The target was a plant cytochrome-b5 reductase, possibly a single domain of it: NVPNTPCVFLGCLDPEKFKDFKLVKRTQLSHNVAKFKFALPTPTSVLGLPIGQHISCRGKDSLNEDVVKPYTPTTLDSDVGYFELVIKMYPQGRMSQHFQVMCEGDYLAVKGPK

The starting binder was an antibody Fv: VH: QVQLVQSGAEVKKPGSSVKVSCKASGGTSSSFMISWVRQAPGQGLEWMGWINSYNGKPNYAQKFQGRVIITADESSNTAYMELNSLKSEDTAVYYCAKRSYISSDDDSGSPVYVFGIWGQGTMVTVSS VL: DIVLTQTPLSLPVSLGDQASISCRSSQSLLNSKASNNLHWYLQKPGQSPKLLIYKVSNRASGVPDRFSGSGSGTDFTLKISRVEAEDLGVYFCSQGPLLTPSTFGAGTKLELK

In silico complex, binder last:
């Protein structure tokens, strides 16, 4: 589910509302670290995240309640068509719980830059 | 299109073990999050546990803790459920089911997960 | 440890009848965003269960509009406005799957009188 809003400010992010991005690849790096690759709307799209800034990600915790946490992608706007997060998942972390169960084909709600 | 294909029916004696396989094929996803659900004759559905194939970590329903072993082989896209110390009341059809994502259109923007894809079921009969 | 209690357990009908099935949860399924994580499955004779309604009231793909779901919190209802032969089988309510174990109601068998 991708918002109809065009990519503002030369990027796909909106600082005022969450947009959904599809998880296209999850690669387990260790028992508690994984790389999550998300597609942008087109293969030439850029995320629109200035160096030194972060995105806010929204997920669900184990009580079915929303949680929002900041993350910084490991990719840059020169990496067109996708962005990646490398995440260490902590057992007590509410957003970590969400990432732990994400499968390819799921969507992540993302807002930014901030 | 993802399909889940389970191993064939088994007849077992009390006290023995059974291992049922569930192979995911088709589509773009593999057996990443597989649940096992059983149904005794004339009874309802009973969730047994699930496995996260990305890290190999199972979670078990309390009733089955200590008797069930759920594993996954990501290279073959196959999940397994082993039930030990079988009793006659373990006679049931055993299903594997894959969690499916449904995009939420409501204001919450929250993910919705369902059991969208089910295997054909494996009848396990425990008799003396 | 969420328990789902379905009533009735058996629902004999004639074709063309309206049918109503209740599911009651031991704990509220309503989150702070007014969303309920409650789903309905239909298991036709000899088949695996199949998703019918998700998140209380949303019909799965291919499900006819004679099926409707309603409710919130602890009380949920599945209705069939005009029962057809293909609707016969066992209906299950379910909470999850999400991050925690799923549970199912005991089922309601919809059968001909």
């Amino acid at each position: 589910n991708v918002p109809n809003t065009p990519c503002v400010f030369l990027g796909c992010l909106d600082p005022e509302k969450f947009k959904d991005f599809k998880l296209v690849k999850r690669t387990q790096l260790s028992h508690n670290v994984a790389k999550f690759k998300f597609a942008l709307p087109t293969p030439t799209s850029v995320l629109g995240l200035p160096i030194g800034q972060h995105i806010s990600c929204r997920g669900k915790d184990s009580l079915n309640e929303d949680v929002v946490k900041p993350y910084t992608p490991t990719t840059l706007d020169s990496d067109v068509g996708y962005f990646e997060l490398v995440i260490k998942m902590y057992p007590q972390g509410r957003m970590s719980q969400h990432f732990q169960v994400m499968c390819e084909g799921d969507y992540l709600a993302v807002k930014g830059p901030k | 299109q993802v399909q889940l294909v389970q191993s064939g029916a088994e007849v077992k004696k009390p006290g023995s073990s059974v291992k049922v396989s569930c192979k995911a094929s088709g589509g773009t996803s593999s057996s990443f999050m597989i649940s096992w659900v059983r149904q005794a004759p004339g009874q309802g559905l009973e969730w047994m546990g699930w496995i996260n194939s990305y890290n190999g970590k199972p979670n078990y329903a309390q009733k089955f803790q200590g008797r069930v072993i759920i594993t996954a082989d990501e290279s073959s896209n196959t999940a397994y459920m082993e039930l030990n110390s079988l009793k006659s009341e373990d006679t049931a059809v055993y299903y594997c089911a894959k969690r499916s994502y449904i995009s939420s259109d409501d204001d919450s923007g929250s993910p919705v997960y369902v059991f969208g894809i089910w295997g054909q079921g494996t009848m396990v009969t425990v008799s003396s | 440890d969420i328990v789902l209690t379905q009533t009735p357990l058996s629902l004999p009908v004639s074709l063309g009848d309206q049918a109503s099935i209740s599911c009651r949860s031991s704990q509220s399924l309503l989150n702070s965003k007014a969303s309920n994580n409650l789903h309905w499955y239909l298991q036709k004779p000899g088949q695996s269960p199949k998703l019918l309604i998700y998140k209380v009231s949303n019909r799965a793909s291919g499900v006819p509009d004679r099926f409707s779901g309603s409710g919130s919190g602890t009380d949920f209802t599945l209705k069939i406005s005009r029962v057809e032969a293909e609707d016969l089988g066992v209906y299950f309510c379910s909470q999850g799957p999400l991050l925690t174990p799923s549970t199912f109601g005991a089922g309601t068998k919809l059968e001909l009188k």

Its heavy and light chain residues carry the prefixes H: and L:, target residues carry none, and numbering runs sequentially along each chain. Every structure and binding outcome here came from computation, not experiment.

The site had two neighboring parts. The heavy chain lay mainly along the stretch from Gln100 to Tyr107, with its long CDR-H3 loop reaching across to Arg58 and Lys60. The light chain met the polar segment from Asp61 to Asp66. We compare each variant with the incumbent, the best design up to that point.

We begin in CDR-H2, with H: asparagine 52 to glutamate. Predicted binding was far worse than the incumbent's. The asparagine had hydrogen-bonded to the backbone of Gln100, whereas the variant could not be placed reliably on the target. A negative charge may be unwelcome beside that backbone.

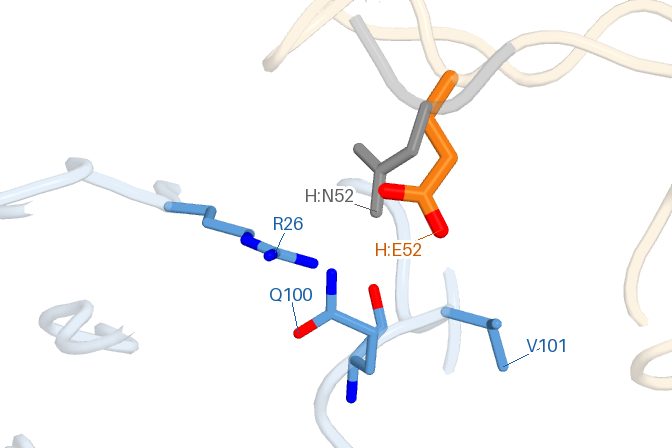
H: asparagine 52 to glutamate near Arg26, Gln100 and Val101, with the old side chain gray, the new one orange and target residues blue. The close-ups each come from a single predicted structure, whose polar contacts are dashed; some don't hold up in repeat predictions, and the text doesn't count them.

Next came H: aspartate 105 to tyrosine, in CDR-H3. The model said this left binding essentially intact. Neither side chain held a lasting contact with the target, and although L:Leu98 now touched Lys60, the mutation was not kept.

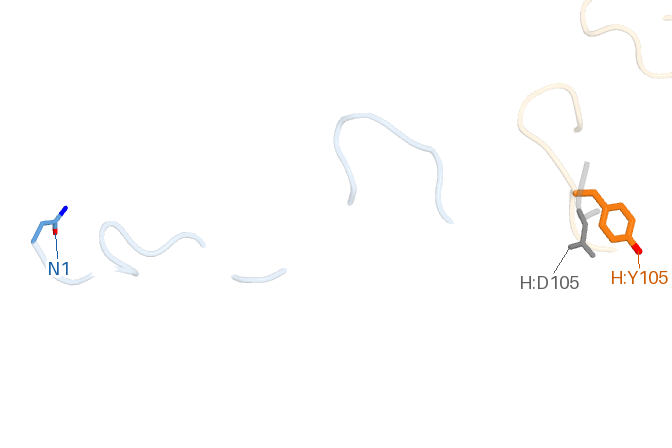
H: aspartate 105 to tyrosine, shown with the target's Asn1.

Following H: serine 104 to threonine, one position earlier, predicted binding was sharply reduced, and no dependable complex emerged. The serine had no stable target contact, so the contacts do not explain this. Perhaps the loop could not accommodate a branched side chain there.

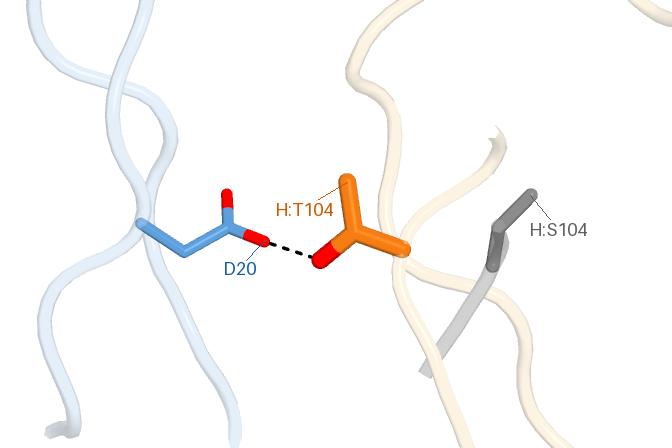
H: serine 104 to threonine, shown with Asp20.

Then H: serine 104 to tyrosine was paired with L: leucine 99 to arginine. The predicted advantage went to the incumbent by a wide margin, and the variant's position on the target was uncertain. In CDR-L3, the leucine had rested against Asp61, Ser62, Gln97 and Val101, where a long, charged side chain might fit poorly. But H:Ser104 had already proved sensitive, so we cannot blame either mutation alone.

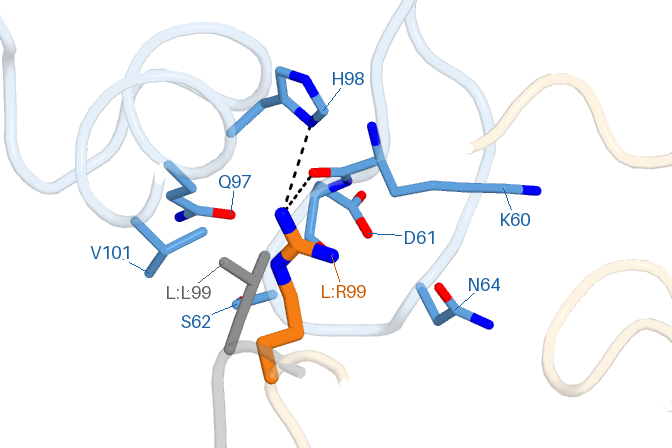
L: leucine 99 to arginine among Lys60, Asp61, Ser62, Asn64, Gln97, His98 and Val101.

With L: serine 32 to histidine, in CDR-L1, computed binding was on par with the incumbent's. Histidine hydrogen-bonded to Glu65 through both backbone and side chain, as serine had, and L:Leu98 again reached Lys60. Either polar residue apparently served, and the serine stayed.

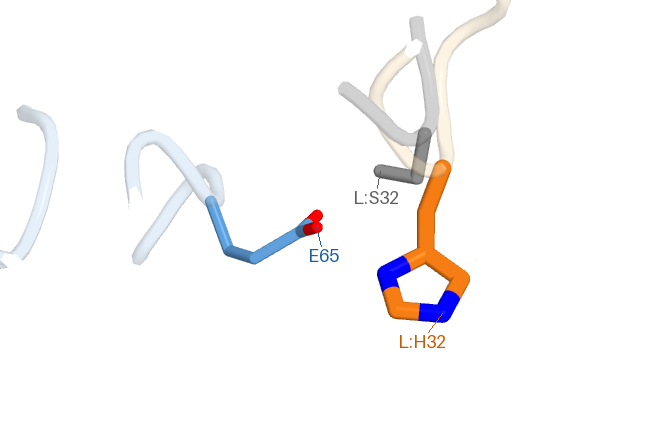
L: serine 32 to histidine beside Glu65.

Back in CDR-H3, we come to H: tyrosine 101 to methionine, which the model said strengthened the interface. Methionine lay against Asp106 and Tyr107, just as tyrosine had. Elsewhere, the backbone of H:Ser104 gained a hydrogen bond to Asp20, while H:Tyr113 lost its packing against Asp106. A slimmer, flexible side chain may have let the loop settle differently. This variant became the incumbent.

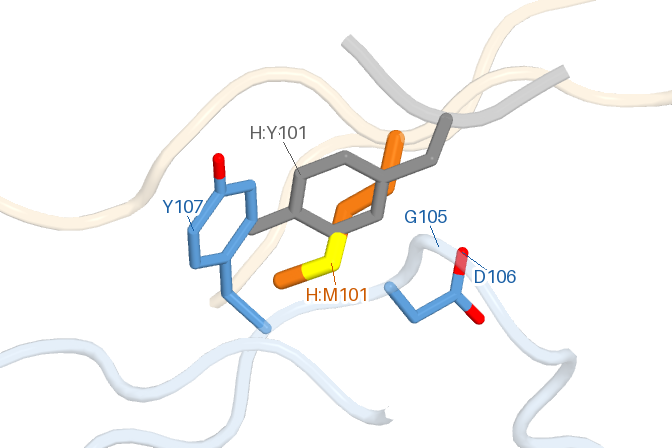
H: tyrosine 101 to methionine, with Gly105, Asp106 and Tyr107.

Following H: tyrosine 54 to phenylalanine, in CDR-H2, predicted binding was reduced. Tyrosine had leaned on Arg26, Cys103 and Glu104 and hydrogen-bonded to the Glu104 backbone. Phenylalanine, lacking the hydroxyl, met only Arg26 and Gln100, and the bond from H:Ser104 to Asp20 also disappeared. The hydroxyl probably held the ring in place, and the tyrosine was retained.

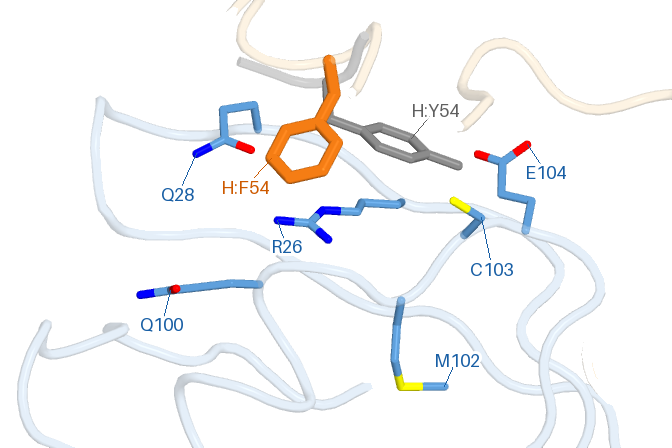
H: tyrosine 54 to phenylalanine, with Arg26, Gln28, Gln100, Met102, Cys103 and Glu104.

For H: threonine 28 to valine, in CDR-H1, the computed comparison was a tie. Threonine had hydrogen-bonded to Glu104, which the nonpolar valine only grazed, and H:Ser110 lost its bond to Asp66. Those bonds seemed to count for little, and the incumbent stood.

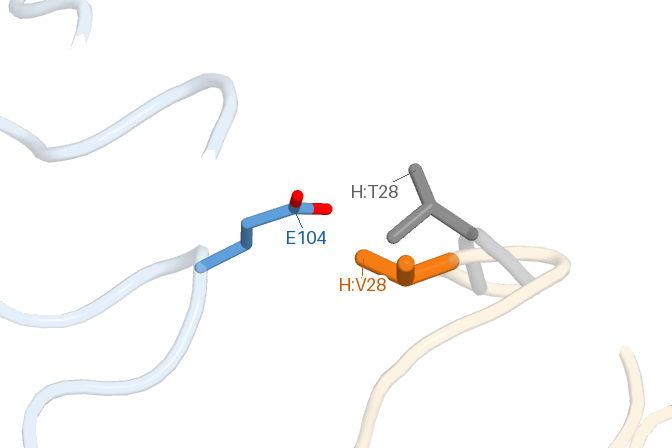
H: threonine 28 to valine beside Glu104.

After H: tyrosine 54 to aspartate, predicted binding was worse than the incumbent's. Aspartate still touched Arg26 but gave up Cys103 and Glu104, backbone hydrogen bond included, and H:Ser104 again let go of Asp20. The short acid presumably could not span the surface that tyrosine covered.

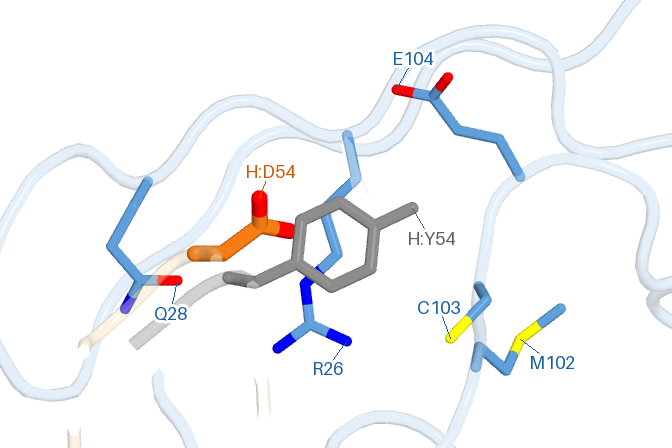
H: tyrosine 54 to aspartate, with Arg26, Gln28, Met102, Cys103 and Glu104.

Now consider H: serine 103 to arginine, in CDR-H3. According to the model, it strengthened binding. Serine had hydrogen-bonded to Asp20; arginine formed a salt bridge with it and also lay against Tyr107. Its length and positive charge plausibly suited an acid with an aromatic neighbor. L:Lys33 gained a salt bridge to Asp66 too, while the H:Ser104 bond to Asp20 was lost. The arginine joined H:Met101 in the incumbent.

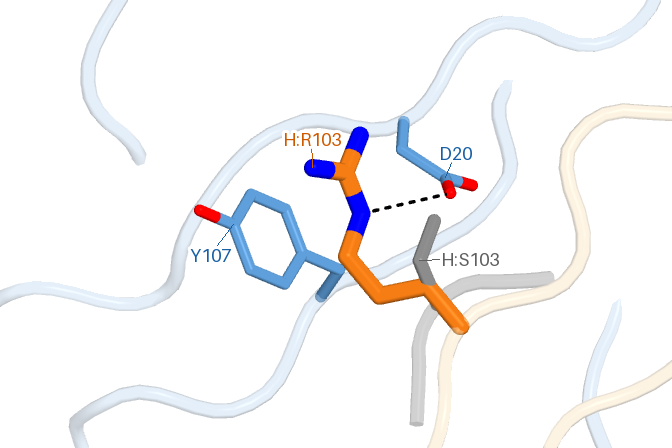
H: serine 103 to arginine, with Asp20 and Tyr107.

Following H: aspartate 105 to asparagine, predicted binding was essentially unaltered. In this incumbent the aspartate sat near the similarly charged Asp20, while asparagine made no persistent contact. Any repulsion was probably mild, and the mutation was set aside.

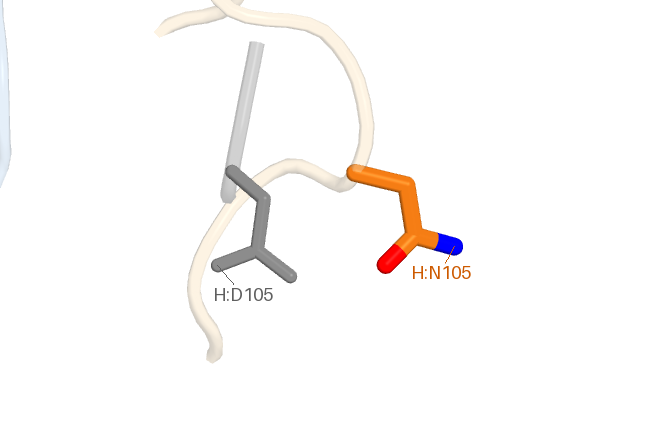
H: aspartate 105 to asparagine, with the old binder laid onto the new pose and no target residue close enough to draw.

Further along that loop, H: serine 108 to proline came together with H: proline 111 to histidine. The predicted advantage went to the variant. H:Ser108 had lacked a regular partner in the incumbent, but proline nestled against Phe18 and Lys19, and its backbone hydrogen-bonded to Arg58. Histidine kept the old proline's packing against Lys60, though not its backbone bond.

The neighbors rearranged as well. H:Asp107 gained a salt bridge to Arg58, H:Tyr113 hydrogen-bonded to Asp106, and H:Arg103 packed closer to Asp20. Meanwhile H:Gly109 lost its bond to Arg58, and H:Ser110 lost those to Lys60 and Asp66. Moving the rigid proline may have reshaped the loop, but neither mutation was tested alone. Both were carried forward.

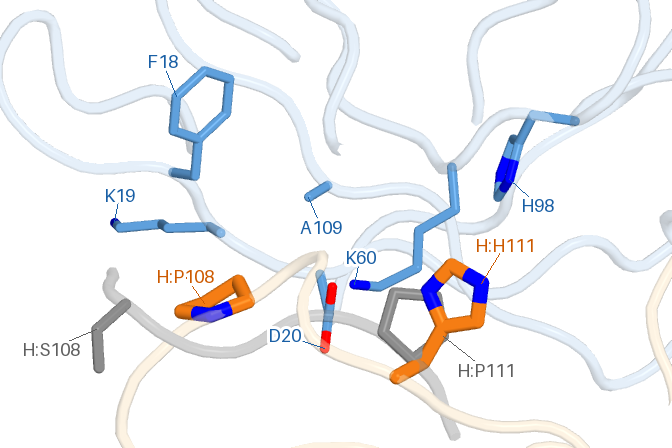
H: serine 108 to proline and H: proline 111 to histidine, with the old binder laid onto the new pose, near Phe18, Lys19, Asp20, Lys60, His98 and Ala109.

With H: asparagine 52 to lysine, computed binding was level with the incumbent's. Lysine merely brushed Gln100, and H:Tyr54 left Cys103 and moved its hydrogen bond from the Glu104 backbone to that of Gln100. New bonds from H:Ser30 to Lys25 and from H:Ser31 to the Glu104 backbone may have compensated. The asparagine stayed, but its bond looked replaceable. That suggests charge was glutamate's problem, although glutamate was tried in an earlier design.

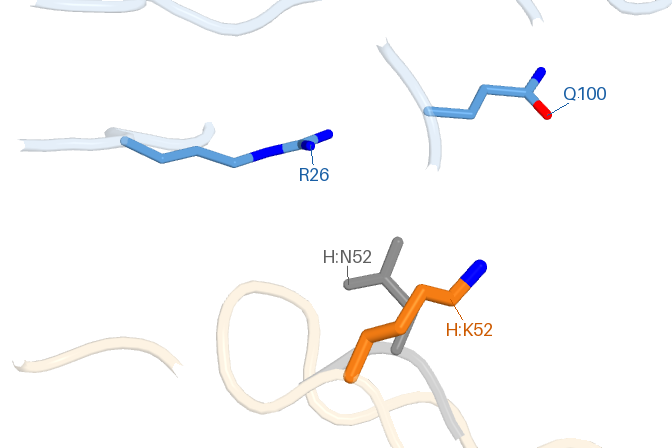
H: asparagine 52 to lysine, with Arg26 and Gln100.

Then came H: tyrosine 54 to glutamate, which the model said weakened the interface. Of tyrosine's partners, glutamate packed only against Arg26, and it brought its negative charge close to Glu104. H:Met33 also lost touch with Cys103, and a new bond from H:Ser30 to Lys25 apparently could not make up the difference. The incumbent stood.

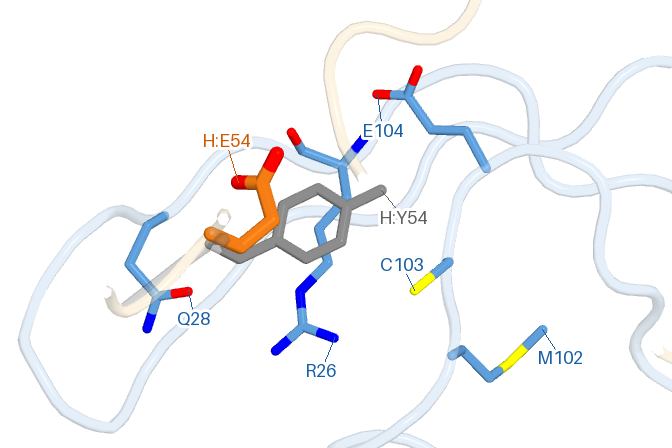
H: tyrosine 54 to glutamate, with Arg26, Gln28, Met102, Cys103 and Glu104.

The best design overall therefore carried H:Met101, H:Arg103, H:Pro108 and H:His111, all in CDR-H3. It was predicted to bind far better than the start, with moderate confidence in the modelled interface.

Its sequence was: VH: QVQLVQSGAEVKKPGSSVKVSCKASGGTSSSFMISWVRQAPGQGLEWMGWINSYNGKPNYAQKFQGRVIITADESSNTAYMELNSLKSEDTAVYYCAKRSMIRSDDDPGSHVYVFGIWGQGTMVTVSS VL: DIVLTQTPLSLPVSLGDQASISCRSSQSLLNSKASNNLHWYLQKPGQSPKLLIYKVSNRASGVPDRFSGSGSGTDFTLKISRVEAEDLGVYFCSQGPLLTPSTFGAGTKLELK

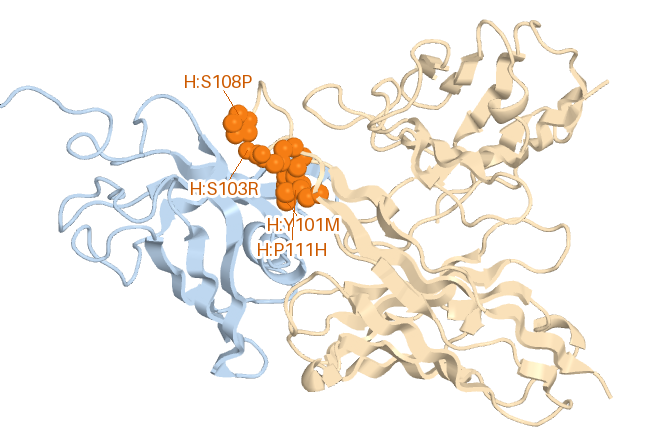
The final complex, with the target pale blue, the binder pale orange and side chains that differ from the start as orange spheres.

So what did this target want? The predictions favored tyrosine at H:54, offering a ring for packing and a hydroxyl for the target's backbone. In CDR-H3, they favored a flexible, nonpolar methionine at H:101 against Asp106 and Tyr107, and a long, positive arginine at H:103 for Asp20. They also favored H:Pro108 and H:His111 as a pair, with H:Asp107 meeting Arg58.

Around these, the best model kept H:Met33, H:Trp50, H:Arg99, H:Tyr113 and L:Leu99 gathered about Val101, and polar CDR-L1 residues facing Asn64 to Asp66, though most were never varied alone. H:28, H:105 and L:32 tolerated the substitutions tried. The predictions argued against glutamate at H:52, against an acid or phenylalanine at H:54, and against replacing H:Ser104, whether with threonine alone or with tyrosine alongside arginine at L:99.